# Reshaping a nanobody's interface with a carboxymuconolactone decarboxylase-like protein

The target, a carboxymuconolactone decarboxylase-like domain-containing protein: MSDIVKEFNDYRAKMNDKILADNNKIVKRIFNLDTNAFQAGALDKKTKELLGLVASTVLRCDDCVKYHLEASYNEGITKEEISEALGIATLVGGTIVIPHLRRAHEYWDAIEHHNSQG

The starting binder, a 123-residue nanobody: QVKLEESGGGSVQAGGSLRLSCAASGHTDSSYAMGWFRQVPGKEREGVARIASSSGATWYADSVRDRFTISQDNAKNTVYLQMNSLKLEDTAIYYCTLIGRLTGSYGVFRRVWGQGTQVTVSS

Modelled complex:
Amino acid sequence: MSDIVKEFNDYRAKMNDKILADNNKIVKRIFNLDTNAFQAGALDKKTKELLGLVASTVLRCDDCVKYHLEASYNEGITKEEISEALGIATLVGGTIVIPHLRRAHEYWDAIEHHNSQG
Amino acid sequence: QVKLEESGGGSVQAGGSLRLSCAASGHTDSSYAMGWFRQVPGKEREGVARIASSSGATWYADSVRDRFTISQDNAKNTVYLQMNSLKLEDTAIYYCTLIGRLTGSYGVFRRVWGQGTQVTVSS
């Protein structure tokens, strides 16, 4: 089985380097705002990552969902918590979300494998 | 580049204890997870224990639950694995690992491995 978590992160690294090398000020500022937005504040990092996951799922951005799943995993968020958050996103977004829900569960399983089996 | 400096391995009789340490250097992100995998020659690496730096949440493999304790000192970017009631099957090379959004990675998760520390449990 290929390590789709490693593949996705390698792709993001390569392409982030490329888009930032363009020196577009708006793009650079968006990356900085993203970093600041997800620091702990009135809401802890765990809560913010779940908010990002739900929003990304409703927007049906598969790459965004993959990122927030891995961020959530690294914050210690459990499968049960992920399932509840994805359920809320599916209710809000309707049945058009279901293909993305399937991909989200596939990626969560890949994250668990990536971090349990090396 | 992030570096992991491991210490604390060695030989011990069954029922004994060891404490592993792993210090991370070269990163500035306050959000990462650290822990250990172990590998018996001829088998796949398996996760042992993990701790999330920000929340303090821990995870343990079933085989070590209640015997191993992972903890952290965030001021030193160091994690510790206290291994109690060691069994023959705990004999392995233990690899410290860190996963996180490292300096300059812009939200990309990268995994760093230590060089490994032998733990040998004898009867």

Residues are numbered sequentially along each chain, not by an antibody scheme. The target's site is mostly helical, taking in N9 to L20, F31 to E49, C64 to G76 and the chain's end, H114 to G118. The nanobody meets it with all three CDR loops and part of its framework.

All structures and outcomes here are computed, not measured, and may be mistaken. Each candidate modifies the current lead, which at first is the starting binder.

## 1. S54L, S55Y and F109L

Would S54L, S55Y and F109L together be a step backward? Yes, predicted binding worsens greatly.

In the lead, CDR2's S54 only grazes the target, while S55 hydrogen-bonds to the backbone of target E75. CDR3's F109 rests against target Y67, E70, A71 and N74. The candidate has no reliable bound pose. Leucine may fill the ring's space poorly, or the bulkier CDR2 may not fit, but these effects cannot be separated.

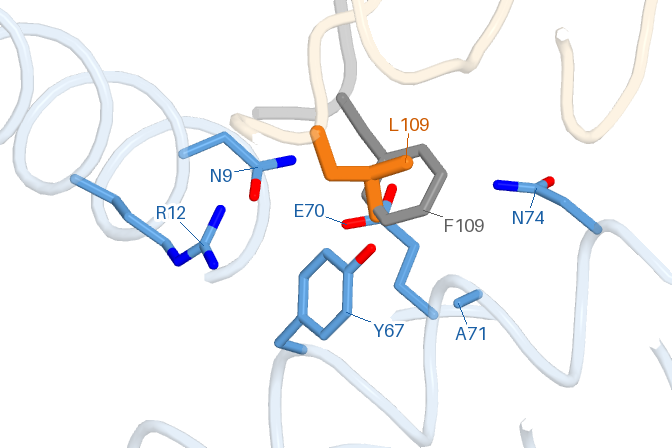
F109L, with the old side chain gray, the new one orange and target residues, including Y67, E70, A71 and N74, blue. Dashes in these pictures mark polar contacts in a single prediction; only those that persist from model to model count as bonds in the text.

## 2. S31V, R50L and R111I

How do S31V, R50L and R111I rate as a modification? Very harmful, the prediction says.

The original residues hydrogen-bond to the target: CDR1's S31 to E75, CDR2's R50 to Y73 and CDR3's R111 to N115. Hydrophobic side chains cannot make such bonds, which may be why the candidate cannot be placed with confidence.

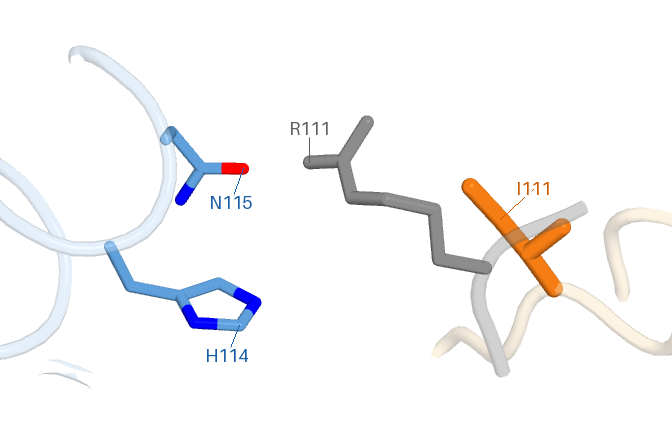
R111I beside target H114 and N115.

## 3. G107S, F109D and R111P

Is binding increased, decreased or unchanged by G107S, F109D and R111P? Sharply decreased, as modelled.

This stretch of CDR3 binds partly through its backbone, G107 to target R12 and F109 to target N9. No convincing pose survives the substitutions. Aspartate would put a negative charge near target E70, and proline restricts the backbone, but no single substitution can be blamed.

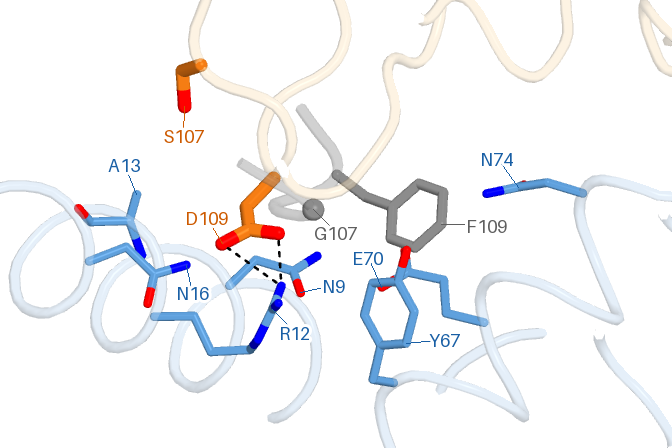
F109D and G107S among target residues including N9, R12, Y67 and E70.

## 4. R110G

What's the verdict on R110G? Strongly unfavourable, with much weaker predicted binding.

CDR3's R110 only brushes target D10 and A13, yet with glycine the binding pose becomes uncertain. Those contacts do not explain the loss. Glycine may loosen the loop, or remove a helpful attraction to the acidic D10.

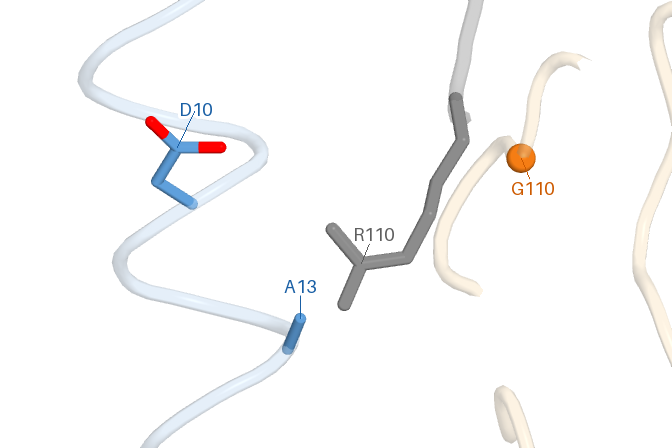
R110G near target D10 and A13.

## 5. G107M

Would G107M set this binder back? No, it is a predicted step forward.

Methionine keeps glycine's backbone hydrogen bond to target R12 and adds packing against target D34 and Y67. Its flexible side chain probably fills space left empty beside CDR3. Elsewhere, binder Y32 gains packing with target K45, A71 and N74, while binder S31 loses its bond to target E75. This candidate becomes the current lead.

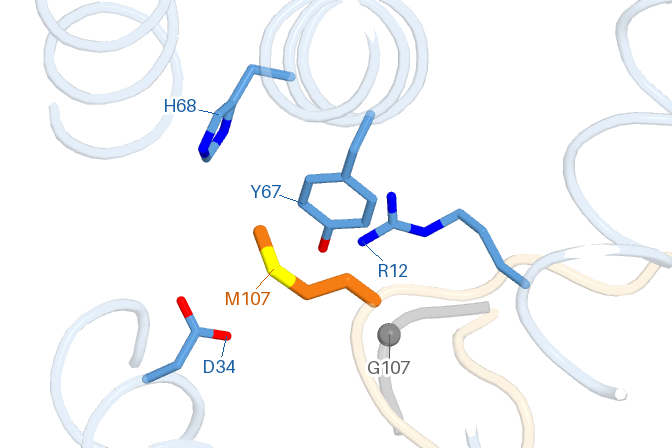
G107M with target R12, D34, Y67 and H68.

## 6. Y106M

How does Y106M rate? Very harmful to binding, by prediction.

In the current lead, CDR3's Y106 lies against target F31 and D34, and its backbone bonds to target N16. Methionine keeps that bond and the F31 contact but loses D34, and neighbouring binder S105 loses its own bond to N16. A broad, rigid ring may seat this segment better than a flexible chain.

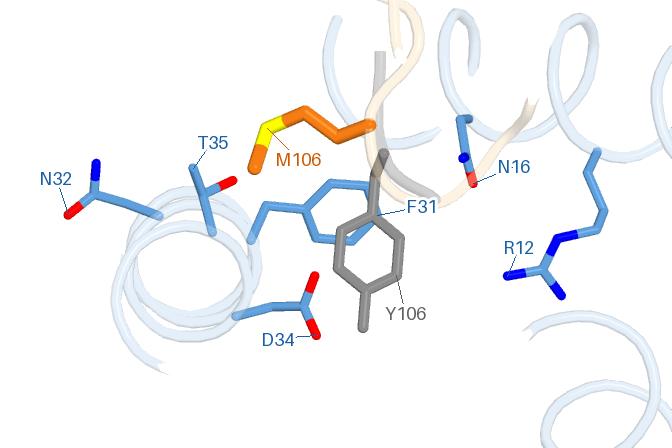
Y106M among target residues including N16, F31 and D34.

## 7. Y106Q

Does Y106Q raise binding, lower it or leave it alone? It lowers predicted binding greatly.

Glutamine only skims the patch that tyrosine occupies, giving up both the packing and the backbone bond to target N16. Bonds from binder S105 to target N16 and from binder F109 to target N9 also disappear. A polar tip appears to be no replacement for the ring.

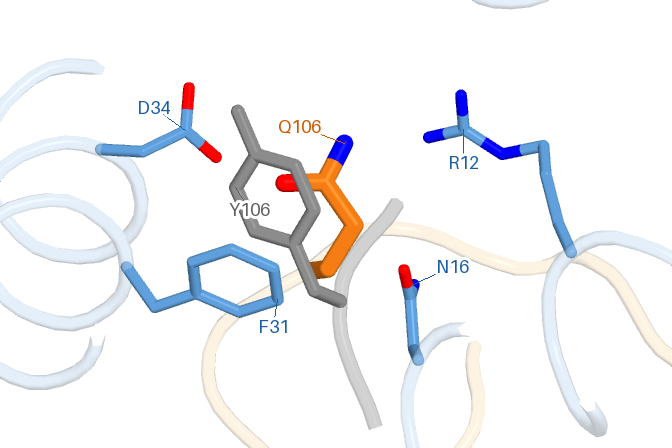
Y106Q with target R12, N16, F31 and D34.

## 8. R111L

What's the verdict on R111L? Unfavourable, with far weaker binding expected.

Arginine hydrogen-bonds to target N115, whereas leucine finds no lasting contact. The framework suffers too: binder F37 no longer packs against N115, and binder G47 loses its backbone bond to target S116. The long polar side chain may help hold the target's tail against the nanobody.

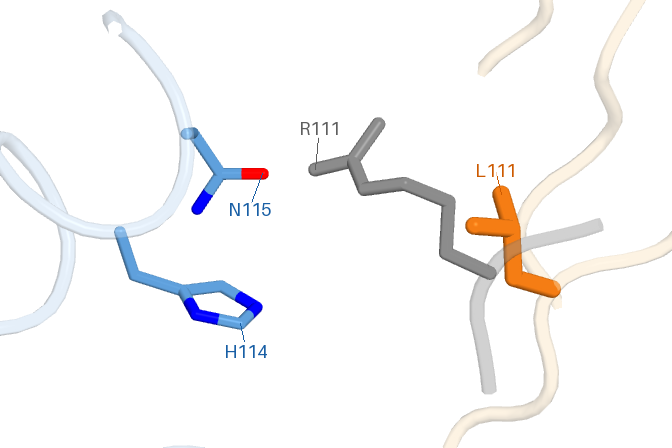
R111L beside target H114 and N115.

## 9. A52H

Would A52H be a step backward? Yes, a large one for predicted binding.

CDR2's A52 sits against target E75. Histidine extends the packing to target N74 and G76 and hydrogen-bonds to their backbones. However, binder Y32 loses target A71, and binder S105 loses its bond to target N16. The larger residue may shift the whole binder, so that local gains come at a greater cost elsewhere.

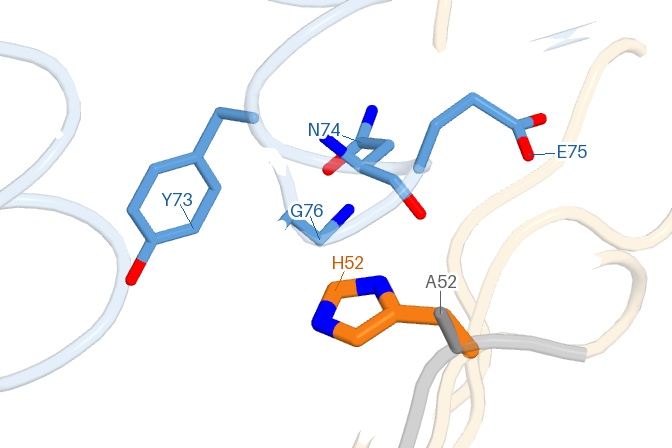
A52H with target Y73, N74, E75 and G76.

## 10. I99S

How does I99S rate as a modification? Most likely neutral, with predicted binding about the same.

CDR3's I99 packs against target N74, which serine hardly reaches. Binder Y32 also loses packing, but binder F109 picks up N74 and binder S31 regains its bond to target E75. Gains and losses seem to cancel, and the substitution is not kept.

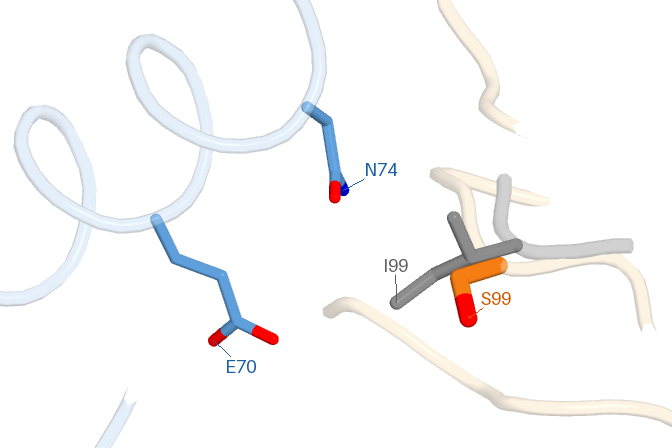
I99S near target E70 and N74.

## 11. Y32R, G104T and Y106L

Is binding increased, decreased or unchanged by Y32R, G104T and Y106L? Decreased, as computed.

CDR1's Y32 covers target K45, A71, N74 and E75 and hydrogen-bonds to target E49, while arginine merely grazes N74. In CDR3, L106 packs against target N16 instead of F31 and D34, and T104 adds a backbone bond to target T35. Losing both rings plausibly outweighs that gain, though the individual effects are unresolved.

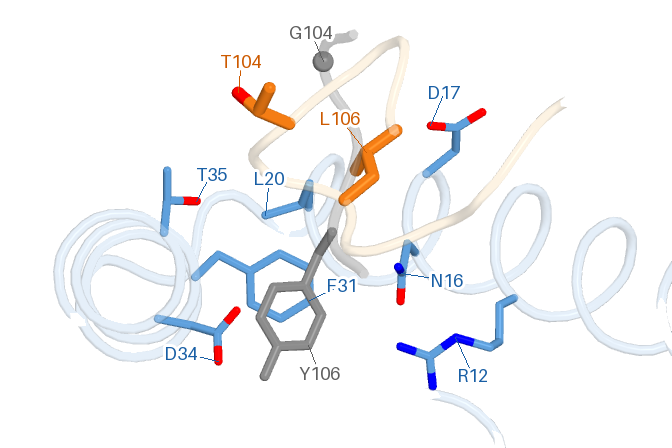
Y106L and G104T among target residues including N16, F31, D34 and T35.

## 12. R50S

What's the verdict on R50S? Unfavourable, with weaker predicted binding.

CDR2's R50 both lies against target Y73 and hydrogen-bonds to it. Serine makes no stable target contact, probably because it is too short. Polarity alone does not seem enough here.

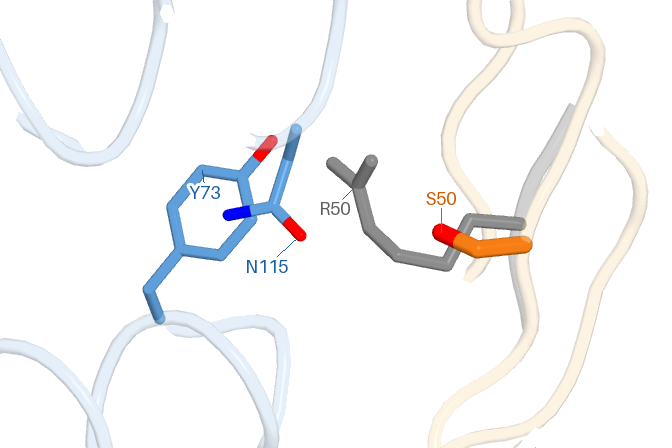
R50S with target Y73 and N115.

## 13. Y32T

Would Y32T set the binder back? Yes, modelled binding worsens.

Of tyrosine's broad contacts, threonine keeps only the packing against target N74. Binder R101 forms a salt bridge with target E49, tyrosine's former hydrogen-bond partner, but this apparently cannot make up for the ring's lost surface.

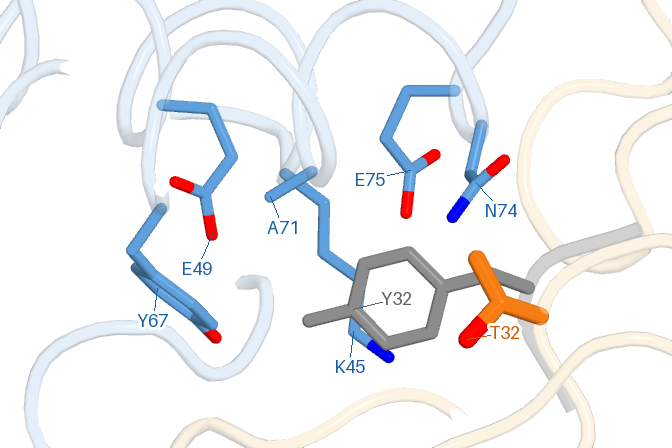
Y32T among target residues including K45, E49, A71, N74 and E75.

## 14. S31I, I99T and T103S

How do S31I, I99T and T103S rate together? Beneficial, the prediction says.

In CDR1, I31 gives up serine's faint contact with target K45. In CDR3, T99 touches target N74 more lightly than isoleucine does, and position 103 has no lasting contact either way. These local contacts do not explain the gain. Binder R111 moves from target N115 to H114, packing against it and bonding to its backbone, so the effect may be indirect. All three substitutions pass into the current lead, with none individually credited.

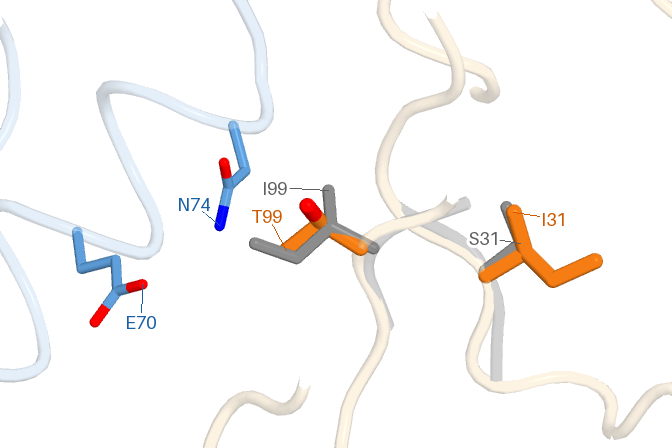
I99T and S31I, shown with target E70 and N74.

## 15. M107R

Does M107R raise binding, lower it or leave it alone? It raises predicted binding.

In the current lead, M107 lies against target Y67 and H68. Arginine keeps the backbone bond to target R12, packs against target R12, D34 and Y67, and forms a salt bridge with D34. It probably fills space as methionine does while adding a charge suited to the nearby acid. The substitution is kept.

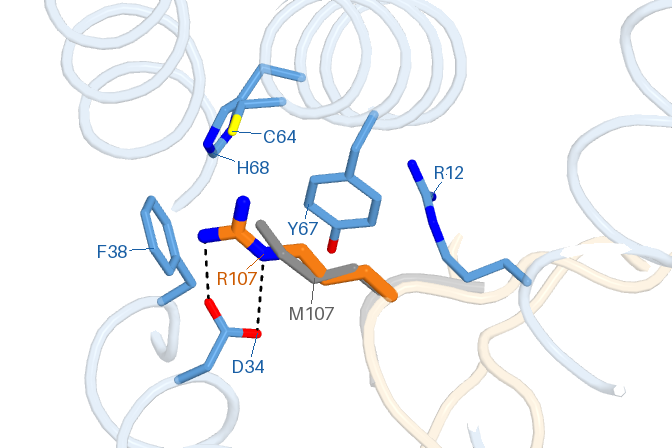
M107R among target residues including R12, D34, Y67 and H68.

## The resulting design

The best design overall carries S31I, I99T, T103S and G107R, and is predicted to bind far better than the starting nanobody.

Its sequence: QVKLEESGGGSVQAGGSLRLSCAASGHTDSIYAMGWFRQVPGKEREGVARIASSSGATWYADSVRDRFTISQDNAKNTVYLQMNSLKLEDTAIYYCTLTGRLSGSYRVFRRVWGQGTQVTVSS

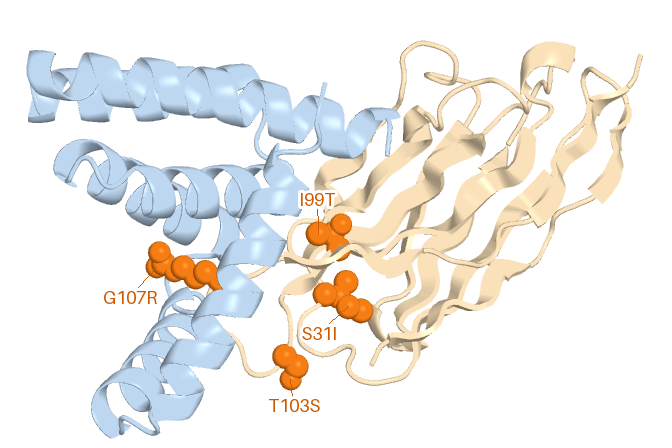
The whole final complex, with the target pale blue, the binder pale orange and side chains that differ from the start as orange spheres.

## What this target wants from a binder

The predictions favour a CDR3 whose backbone, at positions 106, 107 and 109, hydrogen-bonds to target N16, R12 and N9. Binder position 107 does best with a long, positive side chain that reaches target D34. Tyrosine is favoured at binder 106, against target F31 and D34, and at binder 32, against target K45, N74 and E75. Binder F109 also looks worth keeping, although it is never changed alone.

Arginine is favoured at binder 50 for target Y73, at 111 for the target's tail, and at 110, which in the final design forms a salt bridge with target D10. Framework residues F37 and G47 also hold the tail. Binder 52 does better as alanine than as histidine, while 31, 99 and 103 tolerate some change.

The predictions argue against replacing the interface rings with non-aromatic side chains, trading these arginines for short or hydrophobic residues, and crowding CDR2, even when the extra bulk makes new contacts.